The target was a DNA polymerase X family protein from Staphylococcus, possibly a single domain of it: MTKKDVIKLLEQIATYMELKGENTFKISAYRKAAQSLELDERPLDEISDVTELKGIGKGVAEVINDYRETGESQYLQQLQEEVPEGLIPLLKIQGLGSKKIAKLYKELNIVDKASLQVACENGKVSELSGFAKKRNKTY

The starting binder was a nanobody, numbered here sequentially rather than by an antibody scheme: DVQLQESGGGLVQAGGSLRLSCAASGSISSAKSMGWWRQAPGKEREFVARITRRGRINLADSVKGRFTISIDSAENTLALQMNRLKPEDTAVYYCFAKQGSTYWGQGTQVTVSS

This is the structural model for those sequences.
Amino acid sequence: MTKKDVIKLLEQIATYMELKGENTFKISAYRKAAQSLELDERPLDEISDVTELKGIGKGVAEVINDYRETGESQYLQQLQEEVPEGLIPLLKIQGLGSKKIAKLYKELNIVDKASLQVACENGKVSELSGFAKKRNKTY
Amino acid sequence: DVQLQESGGGLVQAGGSLRLSCAASGSISSAKSMGWWRQAPGKEREFVARITRRGRINLADSVKGRFTISIDSAENTLALQMNRLKPEDTAVYYCFAKQGSTYWGQGTQVTVSS
């Protein structure tokens, strides 16, 4: 288990939280924790209590410690149960950020690129606030 | 690839017990994890219990010591034993199986009267 593994976990959690439409303060806490670990020069095994680092509170520390102790994250598993994995590749589409993807999921049940393409072809995406009509066929 | 069907919901008095079952079609043994989420009226869905392929069990804090999750491989079913039920446990309970994608059942109503 390396520090890079923990940083990857925290960033992955933040991404799933964004796609879920989670509270921005909670998302920021995970991103700040990843930054604090990256800036600290010590290897992971020299950091016994991650709450010593600026920006890492008890909630995020519990997630880090669960991962360090078990090699898995219950919180990430929980997020992955809630958020379809097919939404992750949509983040690569230009003009389609996590907030827009979360809206597509909640309002149109878009769960992957295929369902997005169908919704665009049927004109359903242009009916949502925040989406331009020409995007119905460009995704 | 997996169809899930819950059963065993119903009305029970506080302090009572219910056993929920989730029958799976297809590849229950190939799922990475299975479990239960619930949704009370006017609230967001919340995690209840998970069991992994290796038998690791995770329970929500609110149900620890009261709920038990298990798999019956011979019957191809997932079970949730719910003891010492409280009115706060009133919800629709959804079974899930995760196999890359997450598959959900239709839900079963559990109502706990005071």

The site was an acidic, glutamine-rich stretch of the target from D66 to E85, helical apart from a loop at G71–S73. From the binder's CDR2, R56 reached target D66, T70 and E72, N58 met Q74, and R50 met Q77 and E81. Binder framework residues W37 and F47 lay against target Q78, with W37 extending to E81 and E82. In CDR3, F96 rested on target E81 and K98 paired with E85.

All structures and effects on binding were computed, not measured. Each trial placed mutations in the best binder so far, called the parent, and was compared with it.

In trial 1, introducing S33Y+R50N greatly weakened predicted binding. In the parent, S33 of CDR1 only grazed target E81, whereas R50 formed a salt bridge with it and lay against Q77. The variant could not be placed reliably. Asparagine lacks arginine's reach and charge, and tyrosine adds bulk, so either mutation could have been responsible.

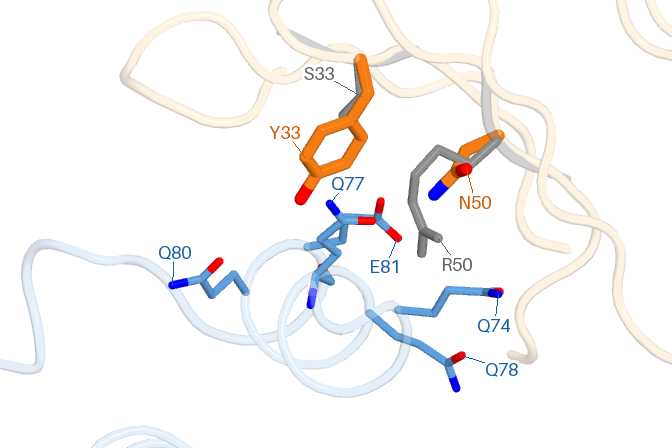
R50N+S33Y laid onto the parent's pose near target Q77, Q78 and E81, with old side chains gray, new ones orange and target residues blue. These views use one predicted model apiece and draw its polar contacts as dashes; only those that persist from model to model count as bonds in the text.

In trial 2, R54K+N58S left the modelled interaction about the same. Neither arginine nor lysine at 54 held a steady target contact. Serine at 58 reproduced asparagine's hydrogen bond and packing with target Q74, suggesting that either small polar residue served. The parent was retained.

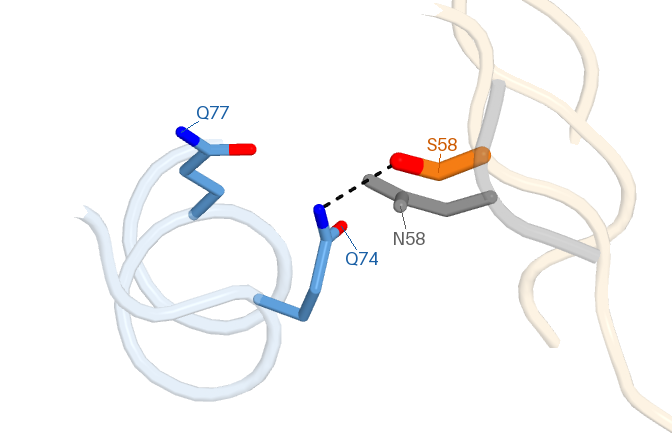
N58S beside target Q74 and Q77.

In trial 3, the S101A variant's predicted affinity seemingly matched the parent's. This CDR3 serine had only brushed target E85, and alanine made no lasting contact, so the hydroxyl apparently contributed little in this parent. The mutation was not kept.

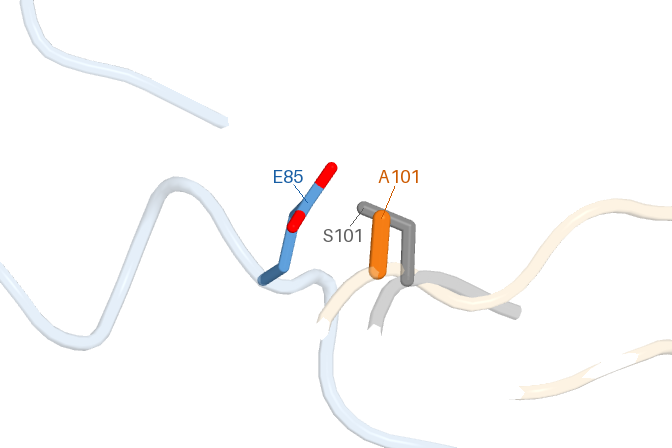
S101A near target E85.

In trial 4, predicted binding fell sharply with R56Y. The arginine had formed salt bridges with target D66 and E72, and had both hydrogen-bonded to and rested on T70. Tyrosine gave no dependable binding geometry, probably because a neutral ring could not replace a flexible cation between acidic side chains.

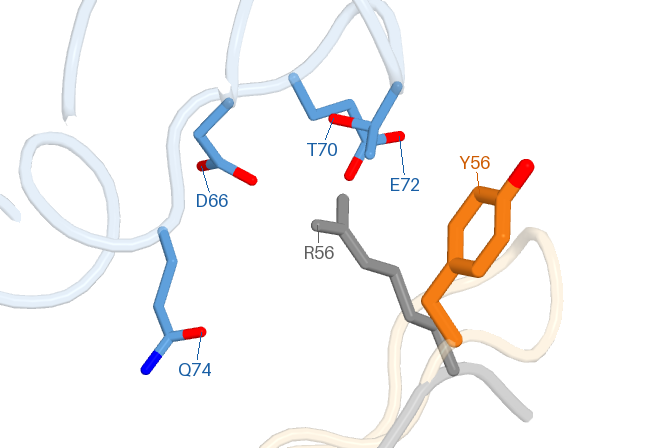
R56Y among target D66, T70, E72 and Q74.

In trial 5, F96R+T102S made the computed interaction much weaker. F96 had lain against target E81, while T102, also in CDR3, was at the fringe of Q80 and E81. The variant's position was uncertain. Although arginine might seem suited to a glutamate, losing the ring's packing surface may have mattered more; the accompanying mutation left this unresolved.

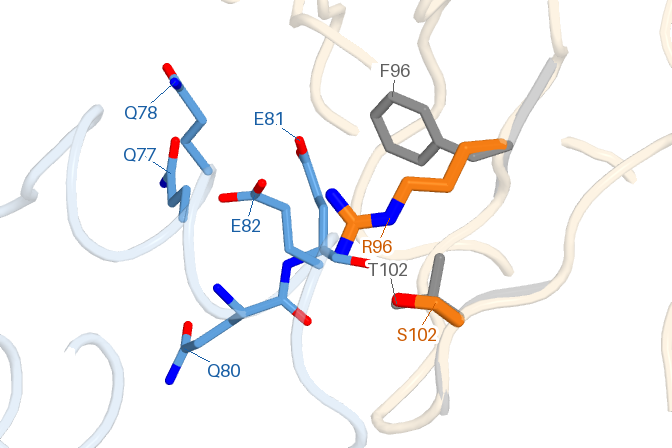
F96R+T102S laid onto the parent's pose near target Q80, E81 and E82.

In trial 6, the T52F variant's predicted affinity was higher than the parent's. Threonine at this CDR2 position had no steady contact, whereas phenylalanine lay against target E72 and Q77, plausibly covering the nonpolar stems of their side chains. Hydrogen bonds appeared from binder S33 to target Q77, and from binder R45 and R54 to the target backbone at E81 and T70, respectively. Binder F47 lost its contact with target Q78, and R56 its salt bridge with E72. This variant became the parent.

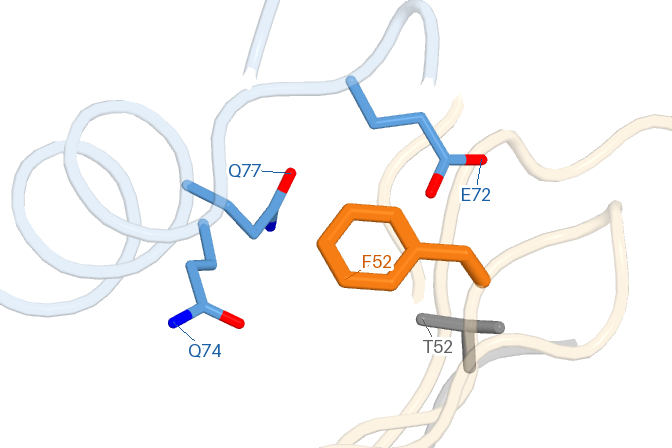
T52F beside target E72, Q74 and Q77.

In trial 7, introducing R50Q severely weakened modelled binding. R50 had rested on target Q77, hydrogen-bonded to Q78 and formed a salt bridge with E81. Glutamine can donate hydrogen bonds but is shorter and neutral, and it yielded no reliable complex. This single mutation suggested that the position needed arginine's charge, reach or both.

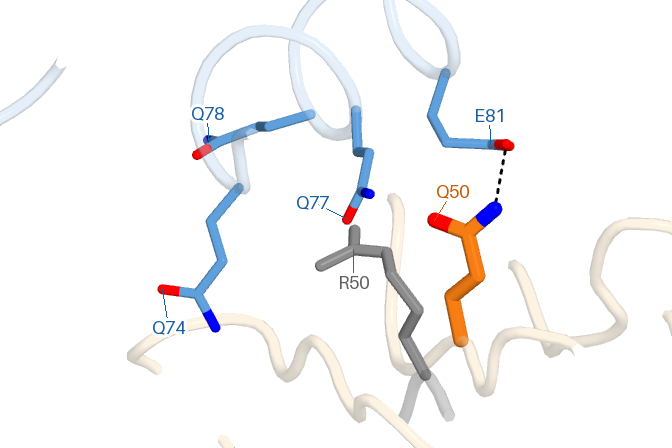
R50Q facing target Q77, Q78 and E81.

In trial 8, F96N+S101T greatly reduced the predicted interaction. The parent's F96 lay on target E81 and S101 scarcely reached E85; the variant could not be docked with confidence. As in trial 5, removal of the ring was the likelier cause, although it was not tested alone.

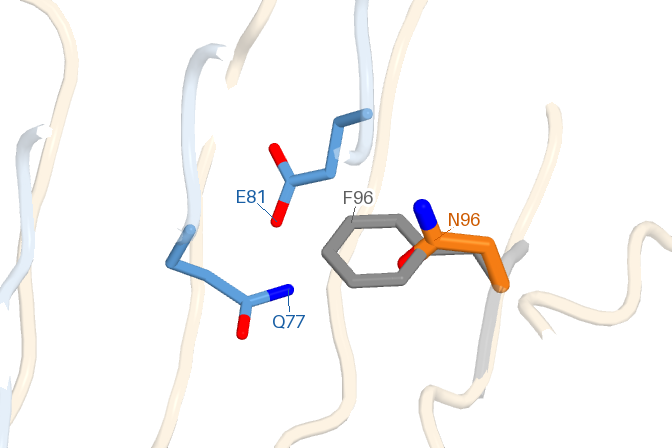
F96N laid onto the parent's pose near target Q77 and E81.

In trial 9, the F52R+R56Q variant had far lower predicted affinity. It gave up both the F52 ring against target E72 and Q77 and the R56 side chain, which paired with D66 and hydrogen-bonded to T70 and Q74. No convincing arrangement emerged despite the unchanged net charge, suggesting that an arginine at 52 could not make up for those contacts.

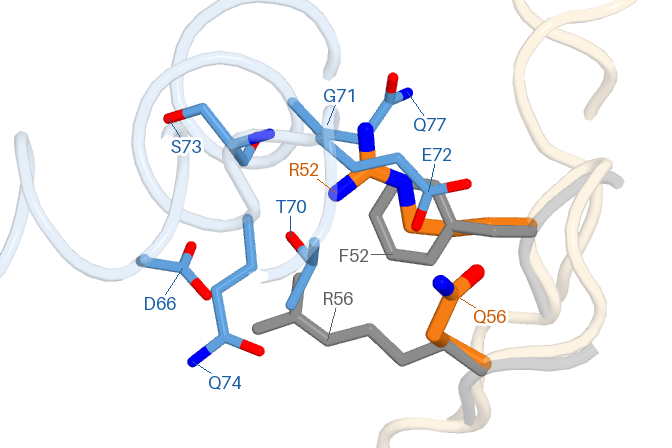
R56Q+F52R laid onto the parent's pose near target D66, T70, E72, Q74 and Q77.

In trial 10, computed binding was much weaker with S33L+F52V. Leucine could not supply the S33 hydroxyl's hydrogen bond to target Q77, and valine was probably too short to span E72 and Q77 as F52 had. The modelled placement was unreliable, and the two effects could not be separated.

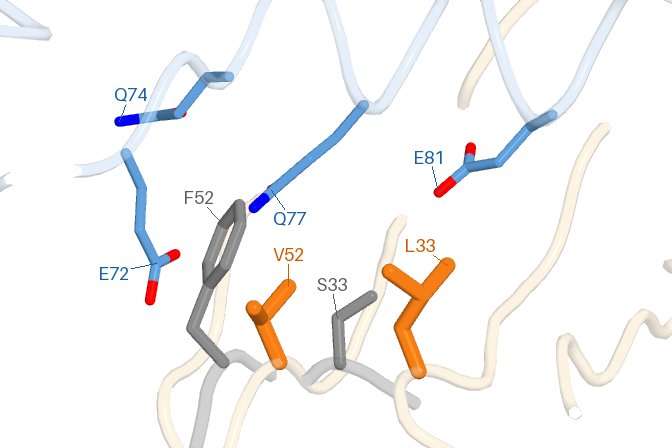
F52V+S33L near target E72, Q77 and E81.

In trial 11, F52Y+R56I substantially weakened the predicted interaction. Y52 preserved the ring's contacts with target E72 and Q77. I56 merely rested on target T70, losing arginine's salt bridge with D66 and hydrogen bonds to T70 and Q74. A new salt bridge from binder R54 to target E72 did not compensate. Together with trial 4, this pointed to position 56 as the probable cause.

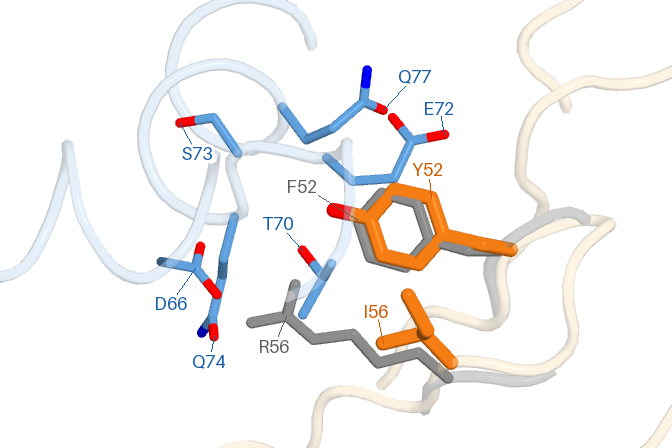
F52Y+R56I beside target D66, T70, E72, Q74 and Q77.

In trial 12, the G100Q variant's expected affinity was essentially the parent's. The CDR3 glycine had been marginally in contact with target E85, and glutamine found no steady partner, consistent with a position at the edge of the interface. The parent stood.

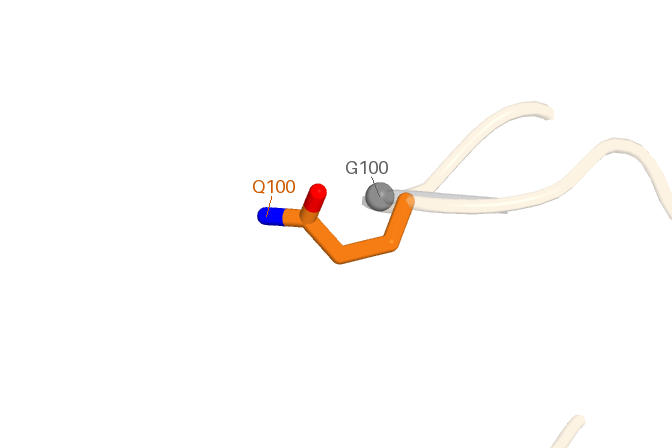
G100Q, with no target residue close enough to be drawn.

In trial 13, introducing K98T+Q99R greatly improved predicted binding. K98 had formed a salt bridge with target E85; T98 instead hydrogen-bonded to and nestled against Q77. Neither residue at 99 contacted the target steadily. Binder K32 gained a hydrogen bond to target Q80, and S101 now lay against E85 and bonded to it through its own backbone. Losses included the binder S33 hydrogen bond and R50 packing at target Q77, and W37 packing at Q78.

The shorter threonine may have let CDR3 settle closer while R99 preserved the positive charge, but neither mutation was tested alone. Both were carried forward in the new parent.

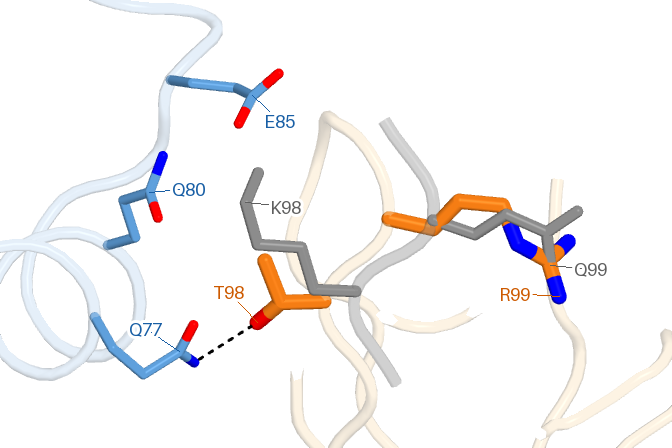
K98T+Q99R near target Q77, Q80 and E85.

In trial 14, S33Y caused a large loss in the modelled interaction. Serine had sat against target Q77, and tyrosine left the complex poorly defined, probably by crowding that spot. One of the mutations from trial 1 was therefore disruptive by itself, at least in this parent.

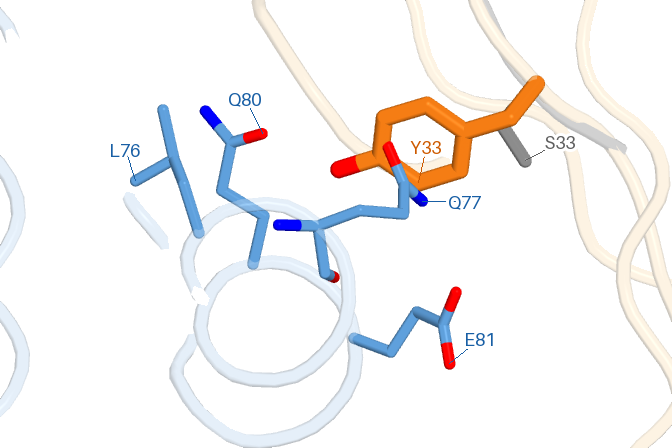
S33Y laid onto the parent's pose near target Q77, Q80 and E81.

In trial 15, predicted affinity was seemingly unchanged by G100R. Like glycine, arginine only skimmed target Q80 and E85. Binder R56 gained packing against target T70, while S101 lost a hydrogen bond to E85. Extra positive charge without a firm partner apparently offered little, and it was not adopted.

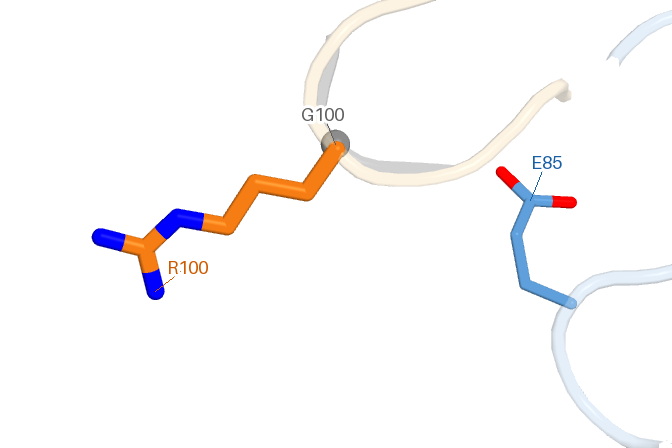
G100R near target E85.

In trial 16, computed binding dropped steeply with T102D. The threonine had hydrogen-bonded to the backbone of target Q80, and the aspartate variant had no trustworthy placement. A carboxylate cannot donate such a bond and was probably repelled by nearby target E81 and E85.

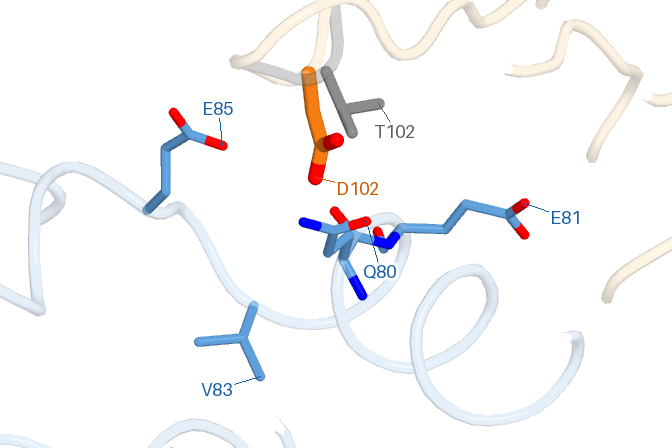
T102D laid onto the parent's pose near target Q80, E81 and E85.

In trial 17, R50L+F52Y greatly weakened the predicted interaction. R50 had lain against target Q78 and paired with E81, and F52 had covered E72 and Q77; the variant could not be positioned reliably. Because Y52 had kept its contacts in trial 11, and R50Q alone had been damaging, loss of the arginine was the likelier explanation.

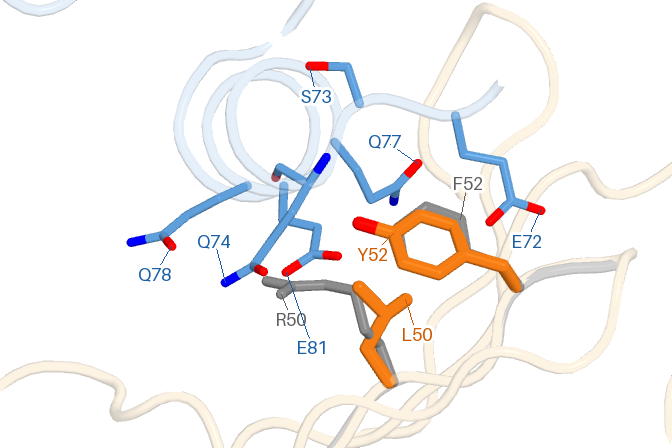
F52Y+R50L laid onto the parent's pose near target E72, Q77, Q78 and E81.

In trial 18, the S33T variant's predicted affinity was about equal to the parent's. Threonine kept serine's contact with target Q77 and added a hydrogen bond to it without evident benefit. A small hydroxyl-bearing residue appeared to fit where tyrosine had not. The parent was retained.

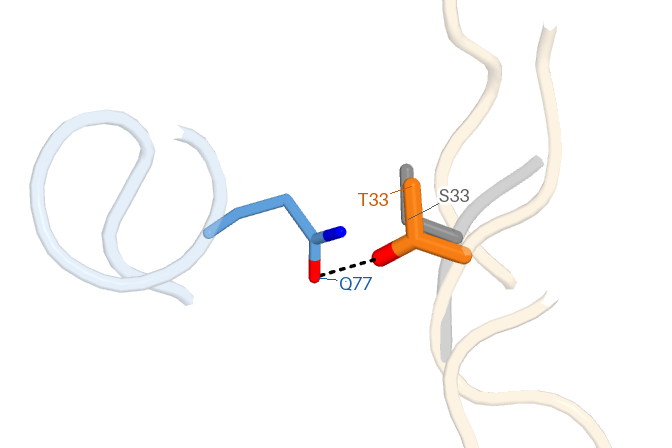
S33T beside target Q77.

The best design overall was that of trial 13, carrying T52F+K98T+Q99R. Its interface was modelled with confidence, and it was predicted to bind far better than the starting nanobody: DVQLQESGGGLVQAGGSLRLSCAASGSISSAKSMGWWRQAPGKEREFVARIFRRGRINLADSVKGRFTISIDSAENTLALQMNRLKPEDTAVYYCFATRGSTYWGQGTQVTVSS

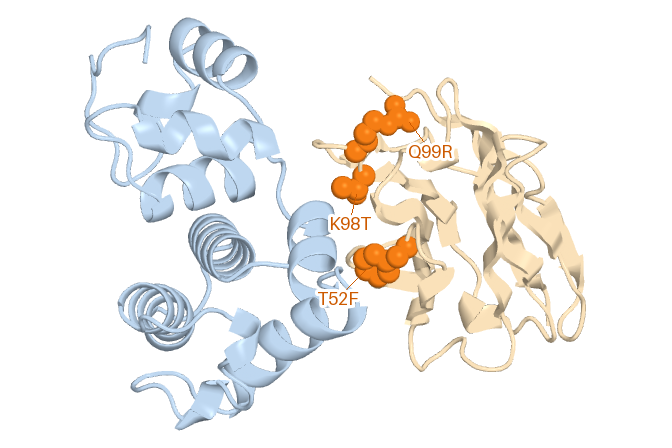
The final complex, with the target pale blue, the binder pale orange and side chains that differ from the start as orange spheres.

Against this target, the predictions favored arginines with specific acidic partners: binder R50 for target E81, and R56 for D66. They also favored aromatic packing, with binder F52 across target E72 and Q77, and W37, F96 and W104 around E81, although F96 was only replaced alongside other mutations and the tryptophans were never varied. Small hydroxyl-bearing side chains suited the closer contacts: serine or threonine at binder position 33 and T98, introduced together with R99, against target Q77, and T102 against the Q80 backbone.

Binder position 100 accepted larger side chains without predicted gain, and 54, 58 and 101 tolerated conservative changes in the starting design, before R54 and S101 acquired firmer contacts. The predictions argued against neutral replacements for R50 or R56, bulk at 33, an acid at 102 and, less certainly, losing the ring at 52 or 96.